# Side-chain replacements in a minibinder against a CENP-V/GFA domain-containing protein

The surface that the binder covers consists of a short helix, a strand leading into a proline-containing turn, and neighbouring loops that present aromatic side chains. It belongs to a CENP-V/GFA domain-containing protein from Pseudomonadota, and the sequence used here may be one domain of that protein. All structures and binding outcomes below come from computational prediction, not from measurement.

Target sequence: MIHRGSCLCGGVRYEIAGALTDVLNCHCSMCRKLHAAAFRTRAKVRTADWKTLCGEHLLSFYESSPGEWKSFCSVCGSSLFTRFDADPQVLGFPLGTLDTDPQVSASRHVFVASKAPWFTITDALPRHETY

Starting design, a minibinder of 94 residues: GLYDKYKRFRKKKEDLDPDDGSIVELFNNEIFKAFYRYENSSASPEEIEEKILSFVERKRKLYLGAGYDKEAVKKIAEAARKLVRERIEELRKQ

Co-folded model of the target and the binder:
């Protein structure tokens, strides 16, 4: 299955030719601030399966924790992929930038210790204080 | 363990100004995730320590430049360094 996504302004477009793994909802304060949301739904993908189709020159990076680099569109701010120095063969990315239905969903909530006080989890998924 | 130290550090933020409390939250998450990731890699305790302490120092400077209270930033950065040193000592015993 090929997944396709883009940033808000459309300047960065990407494809993923491979499986999405480890899909989860992250409630940590970093994810809440980065995405201006109650939580981030994130998948992992093999770096080799990711292809930036256009707009690579628009990508900027922020080191959100030691060795973890969040890419984003310099024009519109959309978060795209996360690169890990300790595991460069894997990327993380938020599902919110997908233009196609990945036909997967989160399996659990993580970092609920930092959950936004104004958001209520109503599903029955497992909840973890951190990981 | 690290999770218990994270919980204790997180609770101390309740005694801080709301702006300073947000810094505590971010440091806790950033440091915890770094340890989780690096402990599951081939990195040595020394490599982990250097990477995380360097990050703490960069964040300390960032928050000072952003106008956060100097004494609060100092206390938060020192608590972060103490957490790092304690965890690294645990890793060296393994």
């Amino acid at each position: 299955m090929i997944h396709r996504g883009s940033c808000l302004c459309g300047g960065v477009r990407y494809e993923i030719a491979g499986a999405l793994t480890d899909v989860l909802n992250c409630h940590c304060s970093m994810c809440r601030k980065l995405h201006a949301a109650a939580f981030r739904t994130r998948a992992k993908v093999r770096t080799a399966d990711w292809k930036t189709l256009c707009g690579e020159h628009l990508l900027s990076f922020y080191e959100s924790s030691p060795g973890e680099w969040k890419s984003f569109c310099s024009v519109c701010g959309s978060s795209l992929f996360t690169r890990f120095d300790a595991d460069p063969q894997v990327l993380g990315f938020p599902l919110g930038t997908l233009d196609t239905d990945p036909q997967v969903s989160a399996s659990r909530h993580v970092f609920v210790a930092s959950k936004a006080p104004w958001f209520t989890i109503t599903d029955a998924l497992p909840r973890h204080e951190t990981y | 363990g690290l999770y218990d130290k994270y919980k204790r550090f997180r609770k101390k933020k309740e005694d801080l100004d709301p702006d300073d409390g947000s810094i505590v939250e971010l440091f806790n998450n950033e440091i915890f995730k770094a340890f989780y990731r690096y402990e599951n890699s081939s990195a040595s305790p020394e490599e982990i320590e250097e990477k995380i302490l360097s990050f703490v120092e960069r964040k300390r400077k960032l928050y000072l430049g952003a106008g956060y209270d100097k004494e609060a930033v100092k206390k938060i950065a020192e608590a972060a360094r103490k957490l790092v040193r304690e965890r690294i000592e645990e890793l060296r015993k393994q």

Helix 2 of the binder supplies most of the starting interface, reaching from the target's helical S29 and M30 to its F111, Y131 and P66. Helix 3 lies against the target segment from E63 to P66, and helix 1 touches target T130. Each variant is made from, and compared with, the best design so far, called the parent sequence.

## S41L

Binder S41 sits in a loop and only grazes target A86. Replacing it with leucine is predicted to weaken binding, and serine is retained. The variant cannot be placed reliably on the target, so contacts offer no explanation, although a small polar residue may simply suit this loop better.

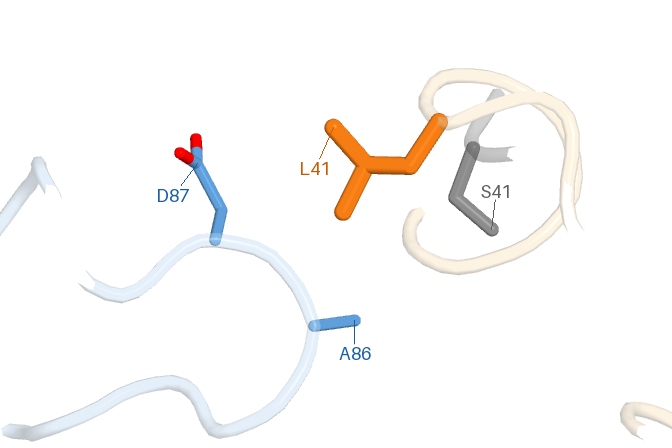
S41L is shown near target A86 and D87, with the old side chain in gray, the new one in orange and target residues in blue. Here and below, any dashes link polar atoms that lie close in one sampled model; the text follows the consensus of the predictions, so the two can differ.

## Y6Q

Y6, in binder helix 1, has no consistent contact with the target in the parent sequence. Glutamine here is predicted to be neutral and is not carried forward. Its position in the complex is uncertain, but the outcome suggests that the aromatic ring contributes little at this stage.

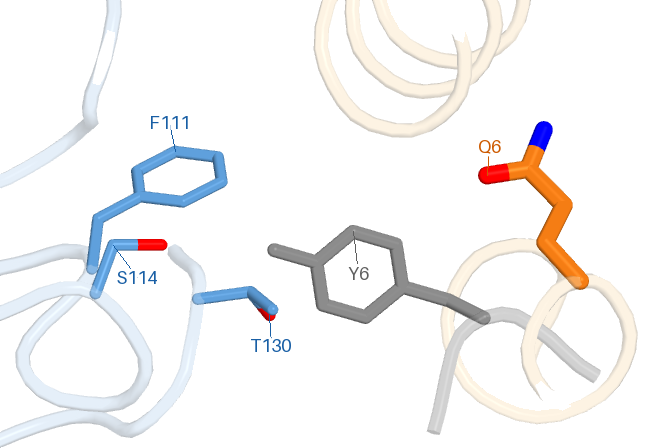
Y6Q is shown with target F111, S114 and T130.

## K33R/K51G/F55L

Binder K33, in helix 2, lies against target C28, M30, F111 and Y131. In helix 3, K51 touches target P66 and forms a salt bridge with target D85, while F55 covers the target from E63 to P66. With arginine, glycine and leucine in their respective places, the modelled interface deteriorates, and the parent sequence stands.

No dependable arrangement of the complex emerges. Arginine has a bulkier tip than lysine, glycine gives up a charge and tends to destabilise helices, and leucine lacks a flat ring. Any of these could contribute, and the variant does not separate them.

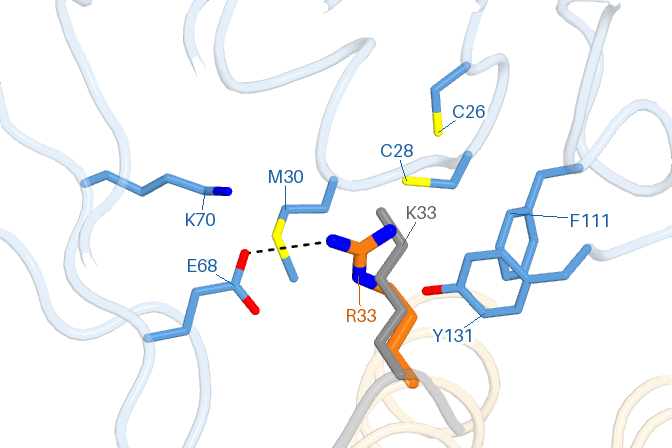
K33R is shown with target C26, C28, M30, E68, K70, F111 and Y131.

## Y3T

Near the start of binder helix 1, Y3 rests on target T130. The smaller threonine leaves predicted binding about the same, so tyrosine stays. The new contacts cannot be assigned with confidence, but this peripheral packing appears dispensable.

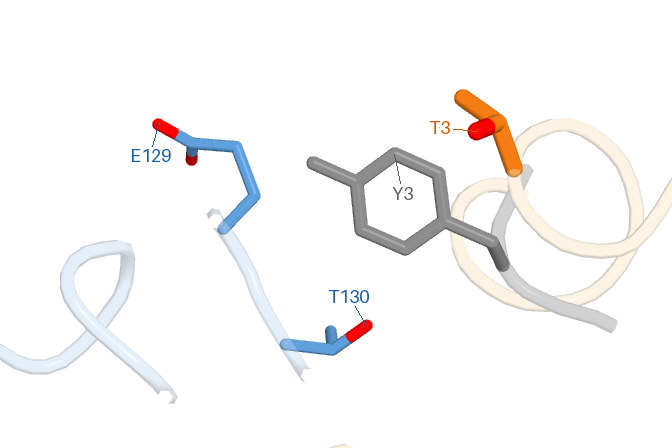
Y3T is shown with target E129 and T130.

## F32S

The ring of F32, in binder helix 2, meets target F111, T130 and Y131. Its replacement by serine is predicted to be neutral, and the parent sequence is unchanged. The model gives no trustworthy placement to explain this tolerance. A residue that looks well packed may still add little to predicted binding.

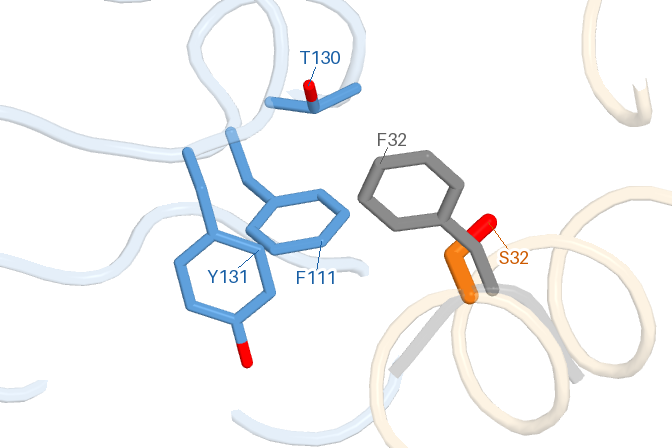
F32S is shown with target F111, T130 and Y131.

## R58K

R58, in binder helix 3, forms a salt bridge with target E63. With lysine in its place, the modelled interface is about as good as before, and arginine is kept. K58 preserves the salt bridge, and binder N29 gains packing against target F111. Either positive side chain seems able to serve this acidic partner.

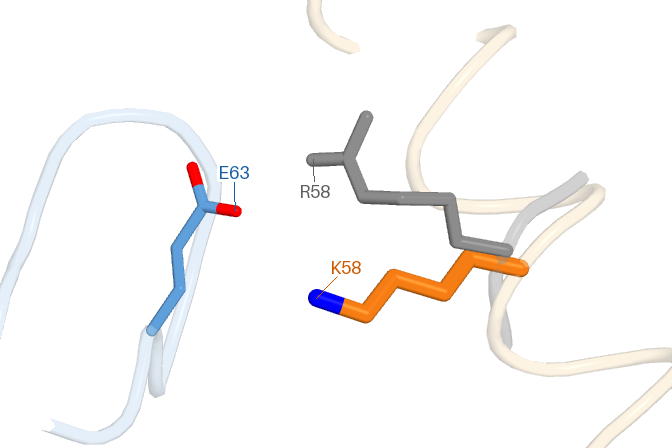
R58K is shown with target E63.

## E30Q

Binder E30, in helix 2, lies against target S65, and glutamine keeps its shape while removing its charge. The modelled interface improves, and this variant becomes the parent sequence.

Q30 still touches target S65, now also meets target M30, and forms a hydrogen bond to the backbone of target S64. Binder L26 and N29 gain contact with target M30, and N29 with target F111, while binder F55 loses its contact with target S64. A likely reason for the gain is that an amide can donate a hydrogen bond to a backbone carbonyl, which a charged carboxylate cannot, and is less costly to bury beside methionine.

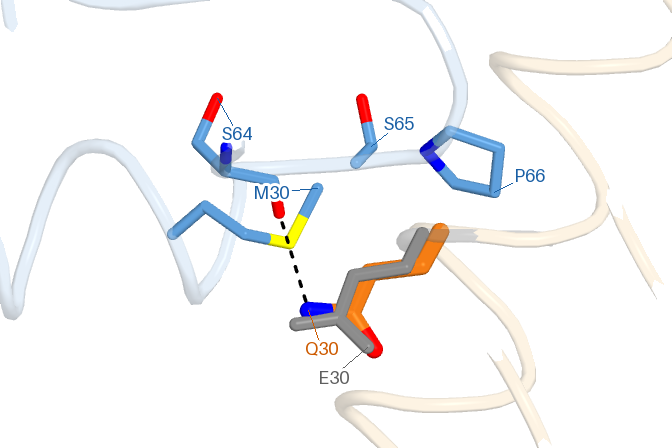
E30Q is shown with target M30, S64, S65 and P66.

## A34V

The methyl group of A34, in binder helix 2, sits against target P66. Valine is predicted to weaken binding severely, and alanine remains. The variant has no reliable bound geometry, but there is plausibly too little room beside the rigid proline ring for a larger side chain.

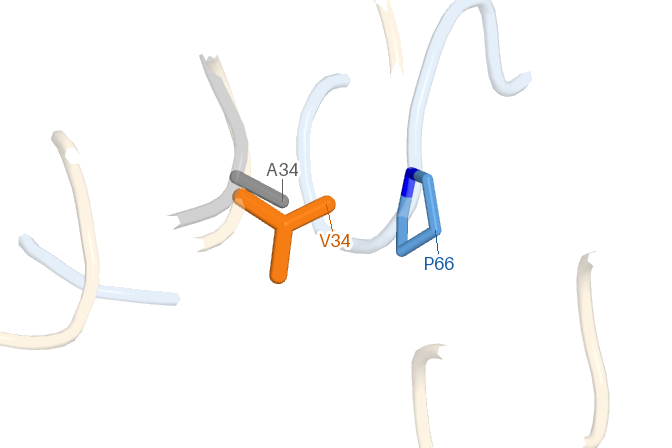
A34V is shown with target P66.

## F55I

In the parent sequence, F55 of binder helix 3 covers target E63, S65 and P66. Exchanging it for isoleucine is predicted to be strongly deleterious, and the variant is set aside. Where the isoleucine would lie is unresolved. Since both residues are hydrophobic, the result suggests that this stretch of the target needs the reach and broad face of the ring.

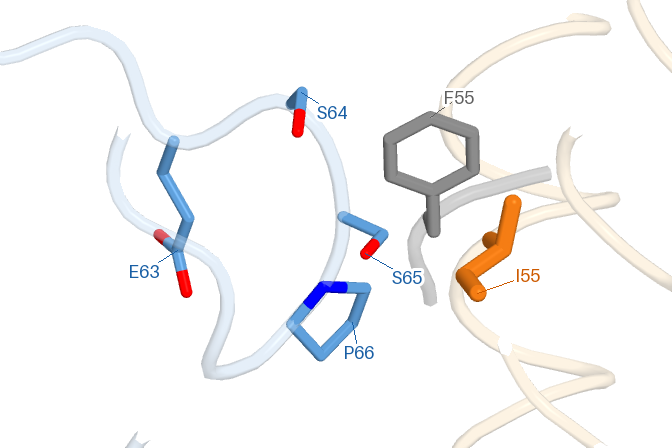
F55I is shown with target E63, S64, S65 and P66.

## K7R/N29D/E78R

Binder K7 in helix 1 and E78 in helix 4 make no persistent target contact. N29, in helix 2, forms hydrogen bonds with target S29 and S114 and lies against target M30 and F111. Together, the replacements K7R, N29D and E78R are predicted to strengthen binding, and all three enter the parent sequence.

R7 forms a salt bridge with target E129, whereas R78 still has no regular partner on the target. D29 keeps the contacts of asparagine and adds a hydrogen bond to the backbone of target S29, while binder E25 loses its hydrogen bond to target S114. Because S29 begins a target helix, where backbone NH groups are exposed, a carboxylate may be well suited there. Both new interactions are plausible contributors, but no single replacement can be given the credit.

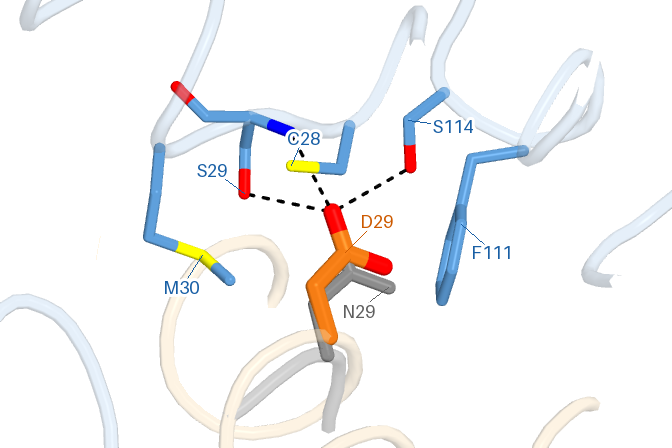
N29D is shown with target C28, S29, M30, F111 and S114.

## K5H

K5, in binder helix 1, has no stable contact with the target. Histidine is predicted to be beneficial and is carried forward. H5 does not engage the target either, although binder R7 gains packing against target E129 and binder Y3 loses contact with target T130. A small adjustment of helix 1 is possible, but the contacts do not clearly explain the gain.

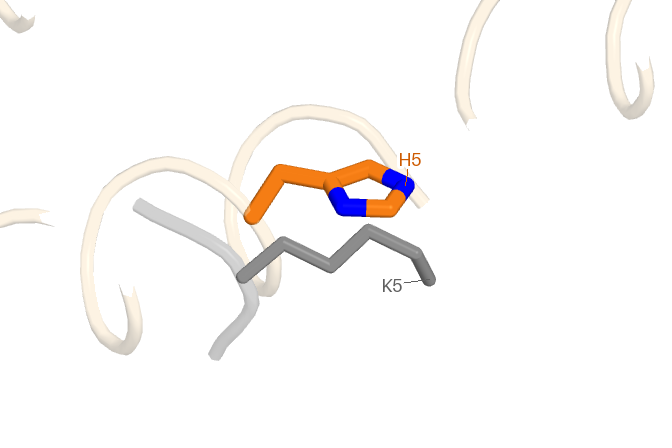
K5H is shown with no target residue close enough to be drawn.

## F32Y

Binder F32 still lies against target F111, T130 and Y131, and tyrosine adds a hydroxyl to its ring. Predicted binding is essentially unchanged, so phenylalanine stays.

Y32 keeps the packing and adds a hydrogen bond to target T130. Binder Y3 gains contact with target E129 and T130, and binder I52 with target P66, but binder R7 loses both its packing and its salt bridge with target E129. These changes may cancel. Taken with the serine variant, the result points to a tolerant position.

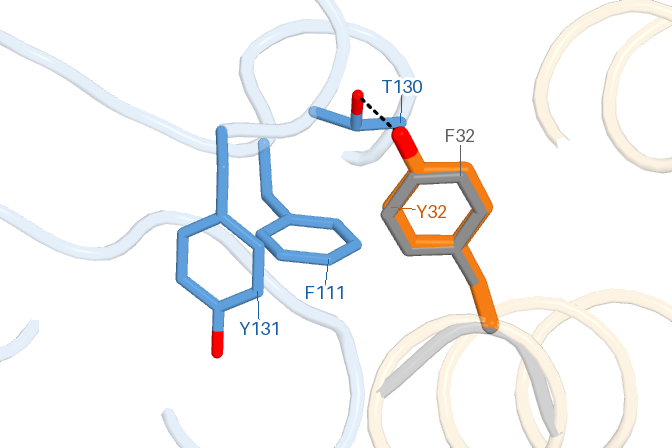
F32Y is shown with target F111, T130 and Y131.

## E25L

E25, in binder helix 2, touches target S29 and S114, forms a backbone hydrogen bond with that S29, and makes a salt bridge with target R32. Leucine is predicted to be neutral and is not adopted.

L25 retains only the backbone hydrogen bond. Elsewhere, binder R10 gains a hydrogen bond to target S114, and binder I52 meets target P66. These may compensate, or the glutamate's interactions may barely repay the cost of removing water from its charge.

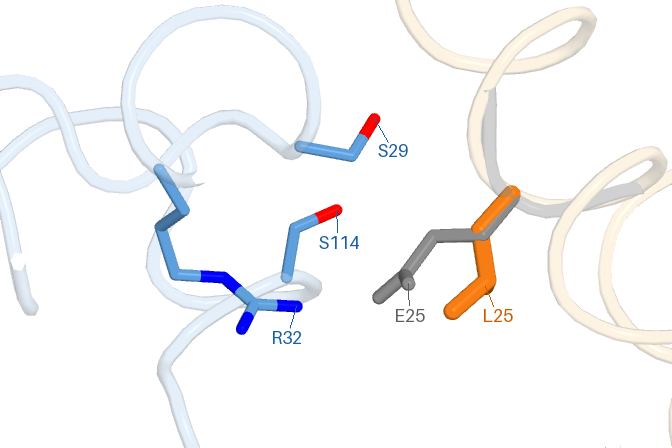
E25L is shown with target S29, R32 and S114.

## A34M

This variant puts a long, flexible methionine where binder A34 meets target P66. The modelled interface deteriorates sharply, and alanine is kept.

M34 touches target S65 and P66. Binder Y38 gains a hydrogen bond to the backbone of target P66 but leaves target G67 and A86, and binder D29 loses contact with target M30. Added bulk probably disturbs the seating of helix 2. As both branched valine and unbranched methionine fare badly, size is the likeliest common cause.

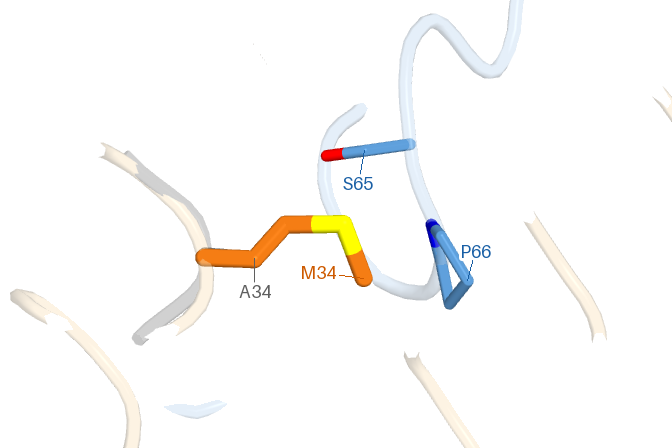
A34M is shown with target S65 and P66.

## F55E

Here glutamate replaces binder F55, whose ring lies over target E63, S65 and P66. The change is predicted to weaken binding greatly, and the parent sequence is retained.

E55 still touches target P66 but brings its negative charge close to target E63. Binder L26 and D29 lose packing against target M30, and binder E25 against target S29, although binder Y6 gains a hydrogen bond to target S114. Repulsion probably contributes, but the uncharged isoleucine also does poorly, so loss of the ring is the explanation that fits both.

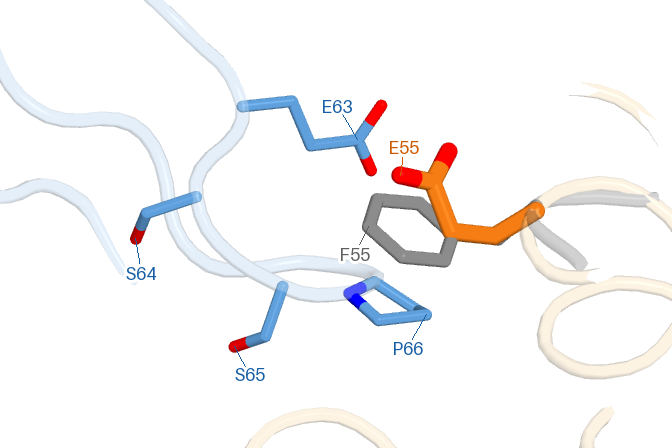
F55E is shown with target E63, S64, S65 and P66.

## Q30V

Binder Q30 contacts target M30 and S65 and forms a hydrogen bond to the backbone of target S64. Valine at this position is predicted to be deleterious, so glutamine stays.

V30 keeps the packing partners but cannot make the hydrogen bond. Binder K59 also loses a hydrogen bond to target Y62, while binder F55 regains contact with target S64. Since glutamine is favored over both glutamate and valine, its advantage probably lies in the amide and not merely in the absence of charge.

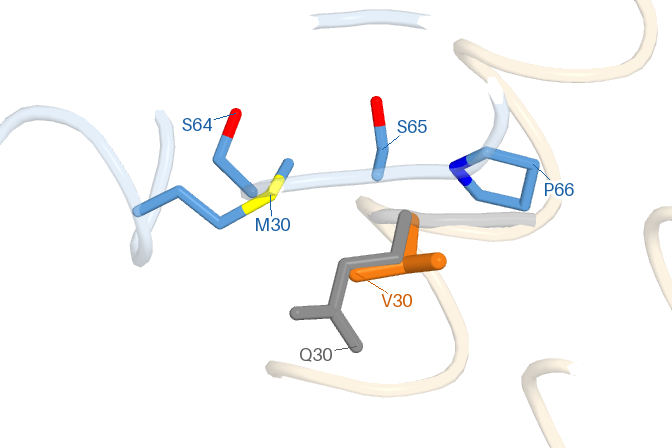
Q30V is shown with target M30, S64, S65 and P66.

## K5H/K7R/N29D/E30Q/E78R

The best design overall combines these five replacements. Its interface is modelled with confidence, and it is predicted to bind far better than the starting design.

Final sequence: GLYDHYRRFRKKKEDLDPDDGSIVELFNDQIFKAFYRYENSSASPEEIEEKILSFVERKRKLYLGAGYDKEAVKKIARAARKLVRERIEELRKQ

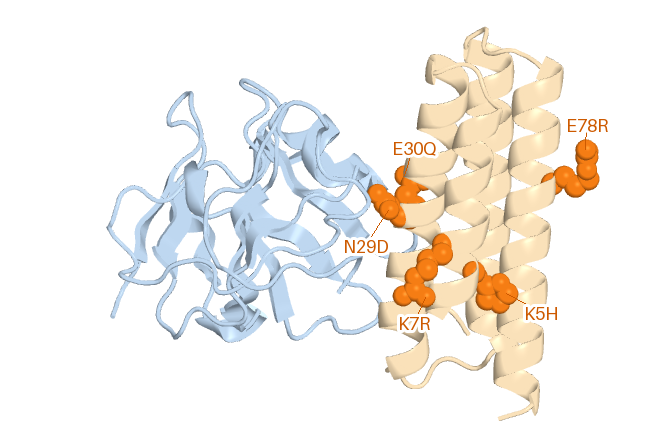
The whole final complex is shown with the target in pale blue, the binder in pale orange and the side chains that differ from the start as orange spheres.

The predictions favor a close fit around the target segment from E63 to P66. This calls for a small alanine at binder position 34, a phenylalanine ring at 55, and a glutamine at 30 that can form a hydrogen bond to the target backbone. They also favor aspartate at binder position 29, by the start of the target helix, and arginine at 7, opposite target E129, although these are supported only as a set with R78. Histidine at 5 is preferred for reasons that remain unclear.

Binder positions 3, 6, 25 and 32 tolerate the replacements tried, and 58 accepts lysine as well as arginine. Binder K33 and K51 are reasonable to keep, though neither is tested alone. The predictions argue against leucine at binder position 41 and against glutamate or valine at 30, and most strongly against adding bulk at 34 or trading the ring at 55 for a branched or acidic side chain.